# Nanobody variants against Roseburia YqeC

The target is the selenium-dependent hydroxylase accessory protein YqeC from Roseburia.

Target sequence: MSYIISYVGAGGKTSSIYQDAAAFVNEGKKVMITTTTHMYVPKDRVFIDGREKSCEKLREEVAGILKKNGICVCGTILSDNKKTEIYAVGKCAGNDAVEEQQKMEPEKFKTLSVKQLTAVCKEADVVLIEADGAAHKAAKAPEAWEPAVYAQSNKVVIVMGLHAVGGSVDEVCHRPECVKEALDCDGAHLLTRTDLDVLMAVYEKKIGQQFPGMETERRYFIKSS

Starting nanobody, numbered sequentially: DVQLVESGGGLVQAGGSLRLSCAASGFTSSGLEMYWGRQAPGKGREWVSGIKLKTGIQAYASSVKGRFTISRDNAKNTLYLQMNNLKPEDTALYYCARHEKEGGKLAEYWGQGTQVTVSS

Folding the sequences together gives this model.
């Protein structure tokens, strides 16, 4: 039986996920990381792509990697042929045109299908899910359709970055119109410590309405140097 | 001269109550917010509860929600913290703080604090 944690909010969700994953692995747990939104494919963890795989084949692959490595990241690779390709080729003769070397941007992945996600969650002791978009901002309030909490979650961790304090709503917040409504302020308003707790309470209320009895945890993220 | 002066701390038995006060003076603007923080021996500072001065919106740390109540008296420019069902882990130096907007930046002022000690 897996223990499932969704991470929502802004300002440190991915870092919190990997920090918590490391702690669970050190306890001997098999850990799977995934998303209901978008994440970058990690460079230092096994990634399992669910594209065009049946639930059973994906489950078997996840189980095998968890047995061998104790941790994996799983999701659906985003195929995006609109990436900018830049390369330079030496030895172009007589022409000022430069052939640019193909350069791959960091790959991103999105959610598995509902059926796939349900199947693979059973294979891990702990599942950590990035369940909200933040556009790299430090603080956030949710839109009507947000957050995308996985319904089978045992716990939701609500993350806000402490570095949002002292920044203006327009500069440091995702969904600034939602933040302005929640705080009764304009975009030039400078965030305070209390403002972050008001935003936490907005998330707690919304999660409690959608999932009565859901355990929540507030996390104020500070990057260690 | 701006000043924040806390009072109301003391020694109390577990399960007991205390009411802290913070008298604010010398501030020429309405301010953004006031809040209570605390620092236990050997630990970092912890934000406890805050109130927005314009709207009256209140917020609480999870560790104190349901036990502590923040309030203020605008006429006296005084912030209160009613602390009920106190636990030994609430033992700390409690300080009052205030945020102002100064020159487009967030400025923070705080008092020297009042000691709360909860015996078991």
């Amino acid at each position: 039986m897996s223990y499932i944690i969704s991470y929502v909010g802004a300002g440190g969700k991915t870092s919190s996920i990997y920090q918590d994953a490391a702690a669970f692995v050190n306890e001997g747990k098999k850990v799977m990381i995934t998303t209901t939104t978008h994440m970058y494919v990690p460079k230092d963890r096994v990634f399992i792509d669910g594209r065009e795989k049946s639930c059973e084949k994906l489950r078997e692959e996840v189980a095998g990697i968890l047995k061998k490595n104790g941790i994996c990241v799983c999701g659906t690779i985003l195929s995006d042929n609109k990436k900018t390709e830049i390369y330079a080729v030496g030895k172009c003769a007589g022409n000022d045109a430069v052939e640019e070397q193909q350069k791959m941007e960091p790959e991103k992945f999105k959610t598995l299908s509902v059926k796939q996600l349900t199947a693979v969650c059973k294979e891990a002791d702990v599942v950590l899910i990035e369940a909200d978009g933040a556009a790299h901002k430090a603080a956030k309030a949710p839109e009507a359709w947000e957050p995308a909490v996985y319904a089978q979650s045992n716990k939701v961790v609500i993350v806000m970055g402490l570095h949002a304090v002292g920044g203006s709503v327009d500069e440091v917040c995702h969904r600034p119109e939602c933040v302005k409504e929640a705080l009764d302020c304009d975009g030039a308003h400078l965030l305070t410590r209390t403002d972050l707790d008001v935003l936490m309470a907005v998330y707690e209320k919304k999660i409690g309405q959608q999932f009565p009895g859901m355990e929540t945890e507030r996390r104020y993220f500070i990057k260690s140097s | 001269d701006v000043q924040l002066v806390e009072s109301g701390g003391g020694l109390v038995q577990a399960g007991g109550s205390l009411r802290l006060s913070c008298a604010a003076s010398g501030f020429t603007s309405s301010g953004l917010e006031m809040y209570w923080g605390r620092q236990a021996p050997g630990k970092g500072r912890e934000w406890v509860s805050g109130i927005k001065l314009k709207t009256g919106i209140q917020a609480y740390a999870s560790s104190v929600k349901g036990r502590f109540t923040i309030s203020r008296d605008n006429a006296k420019n005084t912030l209160y913290l009613q602390m009920n069902n106190l636990k030994p882990e609430d033992t700390a130096l409690y300080y009052c703080a205030r945020h102002e907007k100064e020159g487009g930046k967030l400025a923070e002022y705080w008092g020297q604090g009042t000691q709360v000690t909860v015996s078991s």

All structures and binding effects described here are computed predictions, not measurements.

## Trial 1: alanine 59 to valine, glycine 104 to valine

Q: The binder's Ala59 (CDR2) rests against target Asp197, and its Gly104 (CDR3) grazes target Leu190. How do these replacements affect binding?

A: Predicted binding strength increases, and this variant becomes the template, the design to beat. Val59 adds target Thr194 and Val198 to its contacts, while Val104 still only grazes Leu190. The wider packing may help, but neither replacement is tested alone.

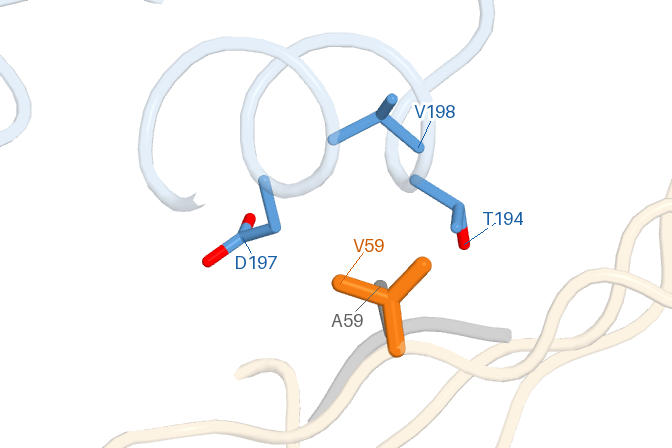
Alanine 59 to valine, old side chain gray and new orange, with target Thr194, Asp197 and Val198 in blue. Here and below, any dashes link polar atoms that lie close in one sampled model; the discussion ignores those that don't recur across predictions.

## Trial 2: lysine 52 to leucine, histidine 99 to valine

Q: Lys52 (CDR2) hydrogen-bonds to target Thr192 and forms a salt bridge with Asp195. His99 (CDR3) touches target Thr192 and Arg193, bonding to the latter's backbone. How does this variant stack up against the template?

A: Far behind it in predicted binding. Leu52 meets target Thr194 and Val198, while Val99 scarcely reaches Thr192. The new packing probably cannot repay the lost salt bridge and hydrogen bonds.

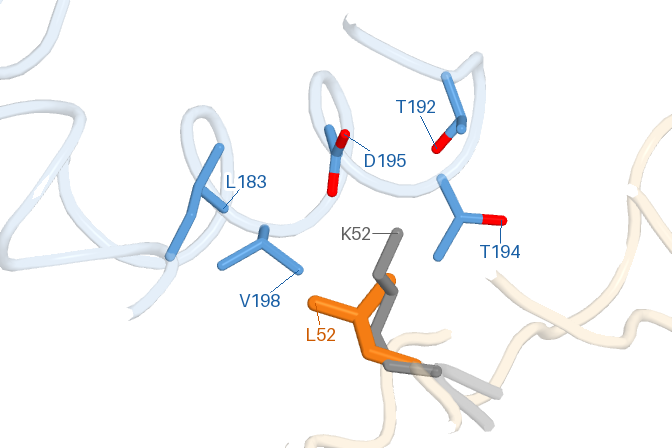
Lysine 52 to leucine, near target Thr192, Thr194, Asp195 and Val198.

## Trial 3: glutamate 33 to threonine, threonine 55 to serine, valine 59 to alanine

Q: Glu33 (CDR1) hydrogen-bonds to target Thr192, Thr194 and the Arg193 backbone, close to Asp195. In CDR2, Thr55 has no steady contact, and Val59 touches target Thr194, Asp197 and Val198. Do these replacements gain affinity?

A: Yes, predicted affinity improves, making this the template. Thr33 lies against target Thr192 and Thr194, Ser55 meets Asp184, and Ala59 keeps Asp197 and Val198. Binder Lys52 and Ile57 both gain contact with target Leu183. Removing a negative charge beside Asp195 may outweigh the lost hydrogen bonds, though credit cannot be divided among the three.

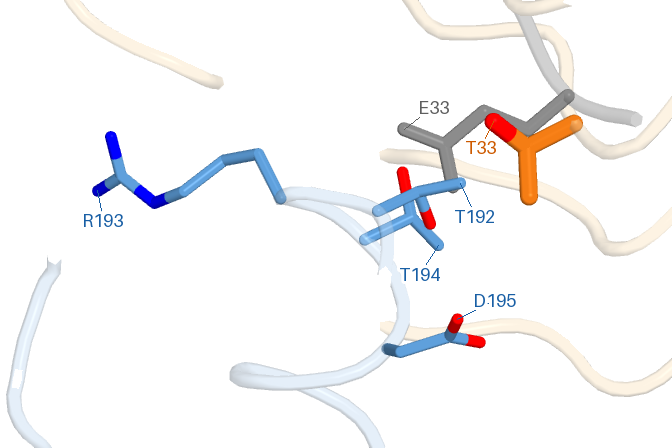
Glutamate 33 to threonine, near target Thr192, Arg193, Thr194 and Asp195.

## Trial 4: serine 55 to threonine, lysine 101 to proline, leucine 106 to isoleucine

Q: Binder Ser55 touches target Asp184. In CDR3, Lys101 meets target Leu190, and Leu106 covers Gly166, Leu190 and Thr192. Is the resulting binder stronger or weaker?

A: Much weaker, by prediction, with no reliable bound arrangement. Proline restricts the backbone and isoleucine branches close to it, so CDR3 may no longer fit around Leu190.

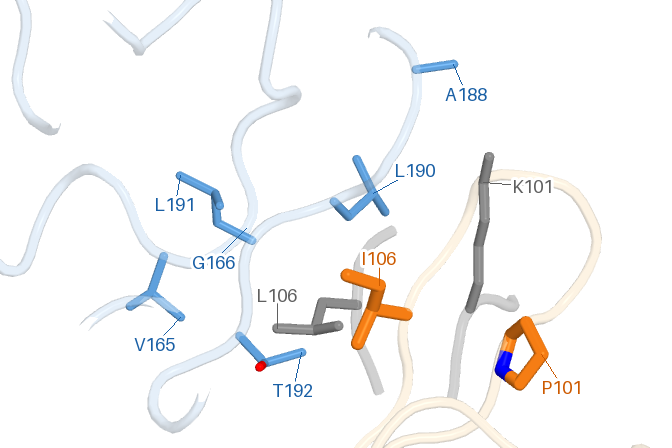
Leucine 106 to isoleucine and lysine 101 to proline, overlaid on the template's pose near target Gly166, Leu190 and Thr192.

## Trial 5: tyrosine 35 to threonine, serine 55 to asparagine, lysine 105 to phenylalanine

Q: Tyr35 (CDR1) brushes target Thr194, Ser55 (CDR2) touches target Asp184, and Lys105 (CDR3) grazes target Leu190. Will this variant bind worse?

A: Yes, it is predicted to bind far worse. The binder shifts, and none of the new residues holds a steady contact. Its framework Trp47 loses a hydrogen bond to target Thr194, and its Ala59 and Leu106 lose some packing, suggesting a disturbance across the interface.

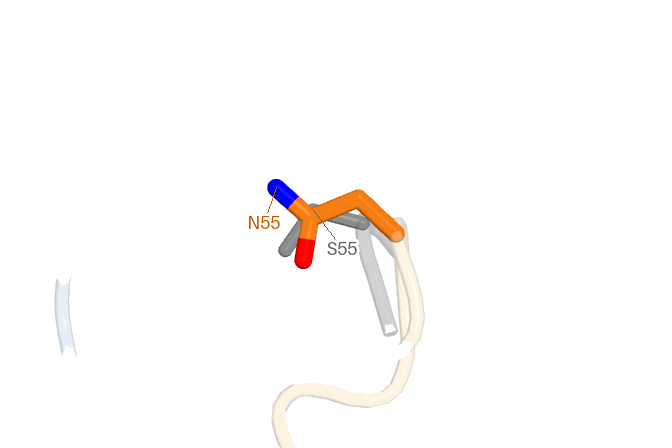
Serine 55 to asparagine, with the template overlaid on the new pose and no target residue near enough to draw.

## Trial 6: serine 55 to histidine, valine 104 to tryptophan

Q: Binder Ser55 sits against target Asp184, and Val104 skims target Leu190. What do these replacements do to binding strength?

A: Computed binding strength decreases sharply. His55 hydrogen-bonds to the side chain and backbone of Asp184, Trp104 hardly reaches Leu190, and binder Ile57 loses target Leu183. These contacts do not readily explain so large a drop.

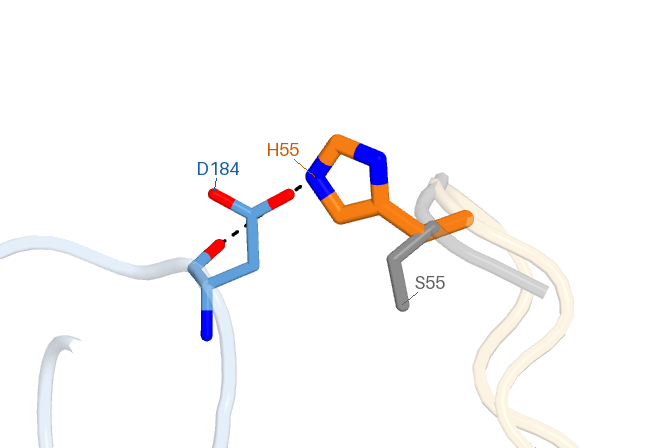
Serine 55 to histidine, beside target Asp184.

## Trial 7: lysine 52 to arginine, isoleucine 57 to lysine

Q: In CDR2, Lys52 touches target Leu183 and pairs with Asp195, while Ile57 lies against target Leu183 and Val198. Where does this variant stand against the template?

A: Far behind in modelled binding, with no dependable placement on the target. A plausible cause is the charge that Lys57 brings to two hydrophobic partners.

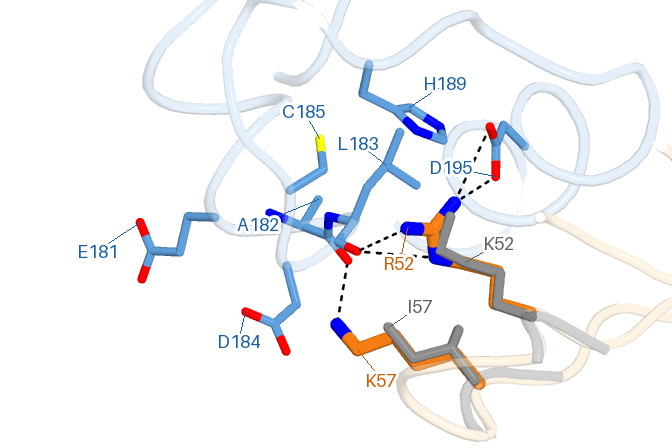
Lysine 52 to arginine and isoleucine 57 to lysine, near target Leu183, Asp184, His189 and Asp195.

## Trial 8: glycine 50 to aspartate

Q: Gly50 (CDR2) only just reaches target Thr194. Is this a gain-of-affinity replacement?

A: No, it greatly reduces predicted affinity, and no convincing complex emerges. There may be no room for a side chain here, particularly an acidic one near target Asp195.

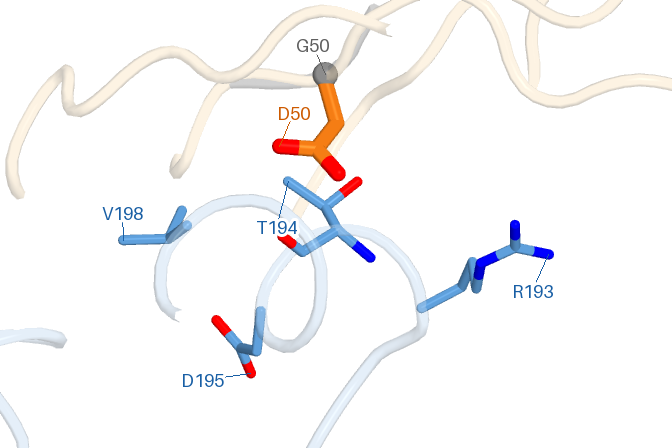
Glycine 50 to aspartate, overlaid on the template's pose near target Thr194, Asp195 and Val198.

## Trial 9: isoleucine 57 to valine, alanine 59 to glutamate, lysine 105 to arginine

Q: Binder Ile57 contacts target Leu183 and Val198, Ala59 contacts target Asp197 and Val198, and Lys105 brushes target Leu190. Would you call this variant stronger or weaker?

A: Far weaker, as modelled, and its position is uncertain. Glu59 may be repelled by Asp197, and the shorter Val57 offers less hydrophobic surface.

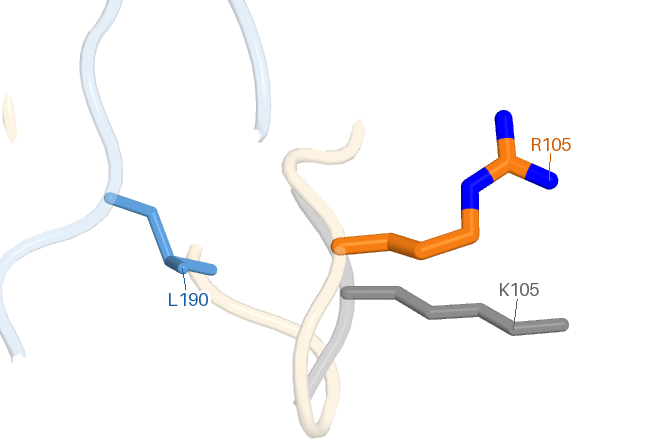
Lysine 105 to arginine, overlaid on the template's pose near target Leu190.

## Trial 10: tyrosine 35 to serine

Q: Tyr35 (CDR1) makes only glancing contact with target Thr194. Is this variant going to bind worse?

A: No, it is predicted to bind better and becomes the template. Ser35 still just brushes Thr194, but binder Lys101 gains a hydrogen bond to the backbone of target Ala188. A small, unbranched residue may let the loops settle. Threonine fared differently in trial 5, but it is branched and came with other replacements.

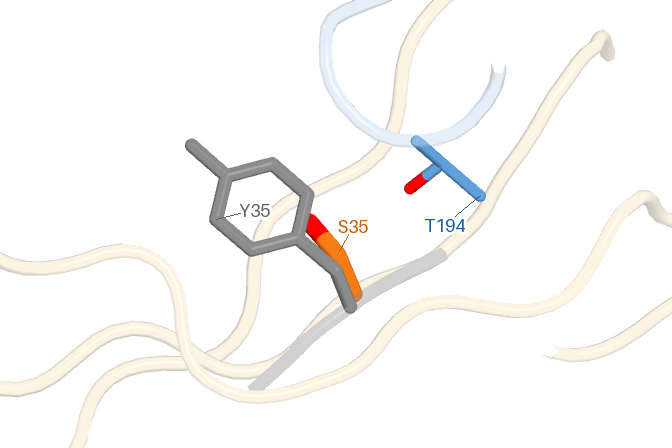
Tyrosine 35 to serine, beside target Thr194.

## Trial 11: lysine 52 to arginine

Q: Binder Lys52 leans on target Leu183 and forms a salt bridge with Asp195. What is the impact of this replacement alone?

A: Predicted binding strength is essentially unaffected, so the template keeps lysine. Arg52 preserves both contacts and adds hydrogen bonds to target His189 and the Leu183 backbone. Positive charge seems to matter more than extra bonds, which also points to Lys57 as the likelier problem in trial 7.

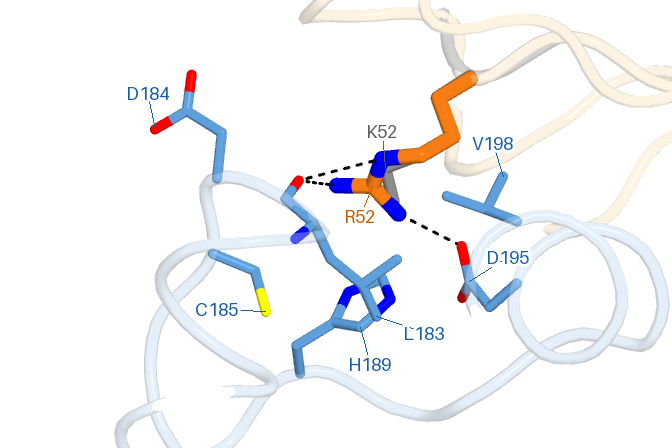
Lysine 52 to arginine, near target Leu183, His189 and Asp195.

## Trial 12: serine 55 to methionine, isoleucine 57 to phenylalanine

Q: In CDR2, Ser55 meets target Asp184, and Ile57 meets target Leu183 and Val198. How does this variant compare with the template?

A: Its predicted binding falls far behind, with no trustworthy bound position. Both side chains grow and may crowd the target. Every variant that enlarges Ser55 has fared badly, though always alongside other replacements.

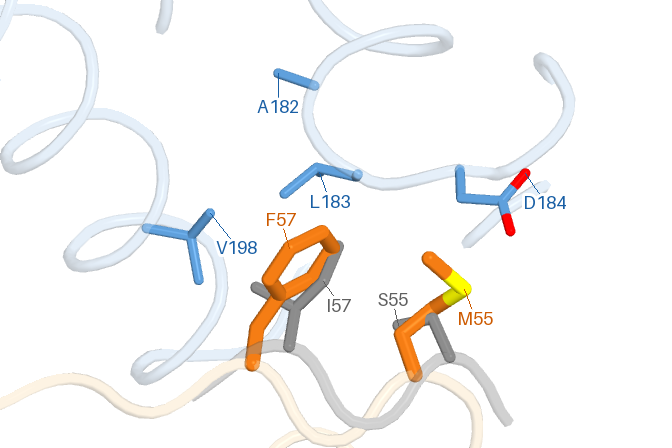
Isoleucine 57 to phenylalanine and serine 55 to methionine, near target Leu183, Asp184 and Val198.

## Trial 13: leucine 32 to valine, valine 104 to tryptophan

Q: Leu32 (CDR1) rests on target Thr192, and Val104 (CDR3) skims target Leu190. Does this pair raise affinity?

A: No, expected affinity drops steeply, and the binder cannot be placed reliably. Val32 may fall short of Thr192, or the bulky Trp104, also present in trial 6, may distort CDR3.

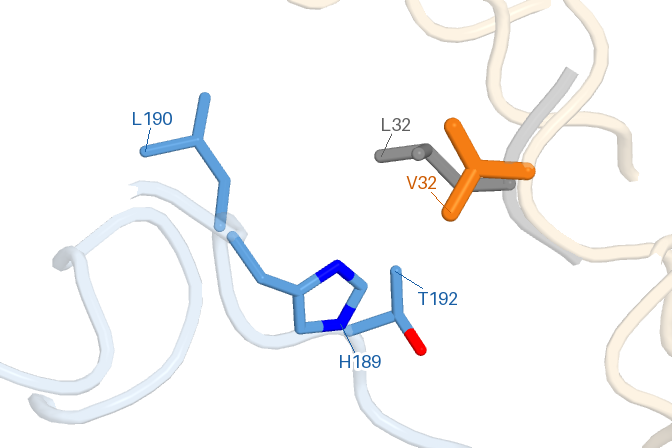
Leucine 32 to valine, overlaid on the template's pose near target His189, Leu190 and Thr192.

## Trial 14: leucine 32 to valine, lysine 52 to arginine, leucine 106 to isoleucine

Q: Binder Leu32 and Leu106 share target Thr192, with Leu106 also covering Gly166 and Leu190. Binder Lys52 engages target Leu183 and Asp195. Do these replacements give a stronger or weaker binder?

A: A much weaker one is predicted, without a credible complex. Since Arg52 alone is tolerated, suspicion falls on reshaping one or both leucines around Thr192.

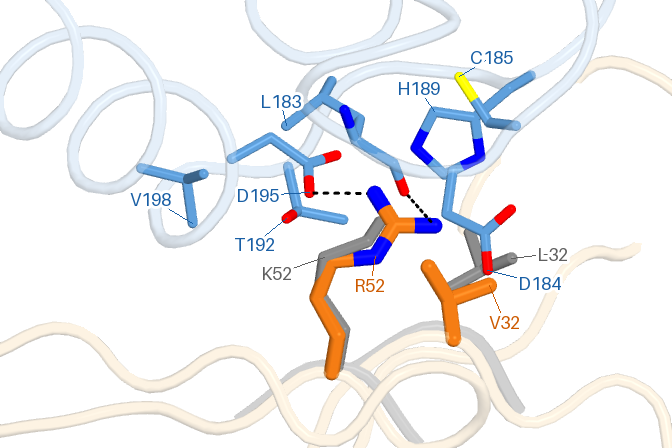
Lysine 52 to arginine and leucine 32 to valine, near target Leu183, Thr192 and Asp195.

## Trial 15: isoleucine 57 to leucine, histidine 99 to valine, lysine 101 to glutamate

Q: Binder Ile57 touches target Leu183 and Val198, and His99 touches target Thr192. Binder Lys101 lies along target Leu190 and bonds to the Ala188 backbone. Will binding suffer?

A: Yes, computed binding is far worse, and the bound arrangement is unclear. Glutamate cannot donate lysine's hydrogen bond, and Val99 hardly reaches the target in trial 2. Either could contribute, as could the altered shape of Leu57.

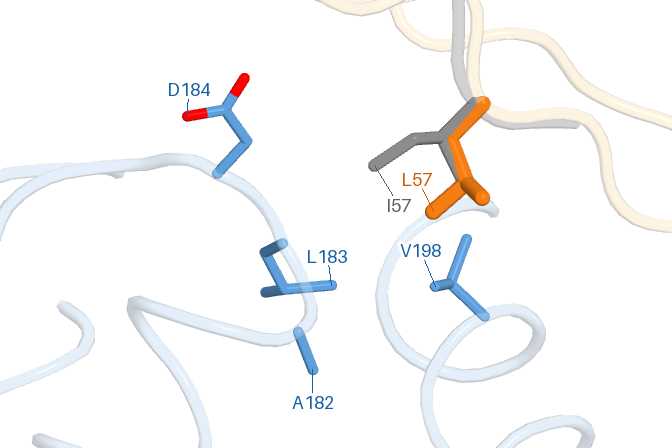
Isoleucine 57 to leucine, overlaid on the template's pose near target Leu183 and Val198.

## What the target wants from a binder

The best design is the trial 10 variant, predicted to bind far better than the start and modelled with a confident interface. It carries glutamate 33 to threonine, tyrosine 35 to serine, threonine 55 to serine and glycine 104 to valine.

Final sequence: DVQLVESGGGLVQAGGSLRLSCAASGFTSSGLTMSWGRQAPGKGREWVSGIKLKSGIQAYASSVKGRFTISRDNAKNTLYLQMNNLKPEDTALYYCARHEKEGVKLAEYWGQGTQVTVSS

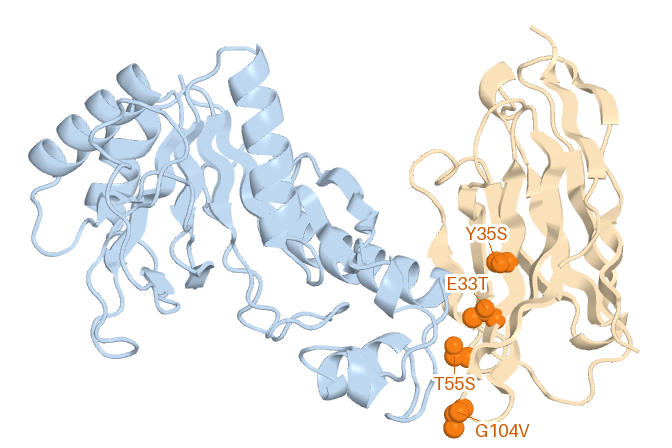
The final complex, target pale blue and binder pale orange, with side chains that differ from the start as orange spheres.

The predictions favor a binder that surrounds target Thr192 with Leu32, a neutral Thr33, His99 and Leu106, while its Lys101 reaches target Ala188 and Leu190. In CDR2, they favor a positive residue at 52 for target Asp195, hydrophobic isoleucine at 57 for target Leu183 and Val198, and a compact nonpolar residue at 59. Framework Trp47 covers target Arg193, Thr194 and Asp197, and the backbone of binder Tyr60 bonds to target Arg218.

They also favor small residues at binder positions 35, 50 and 55. They disfavor acidic side chains near target Asp195 and Asp197, charge or bulk at binder position 57, tryptophan at 104, and reshaped leucines at 32 and 106. Only positions 35, 50 and 52 are tested singly, so the other preferences are inferred from grouped replacements.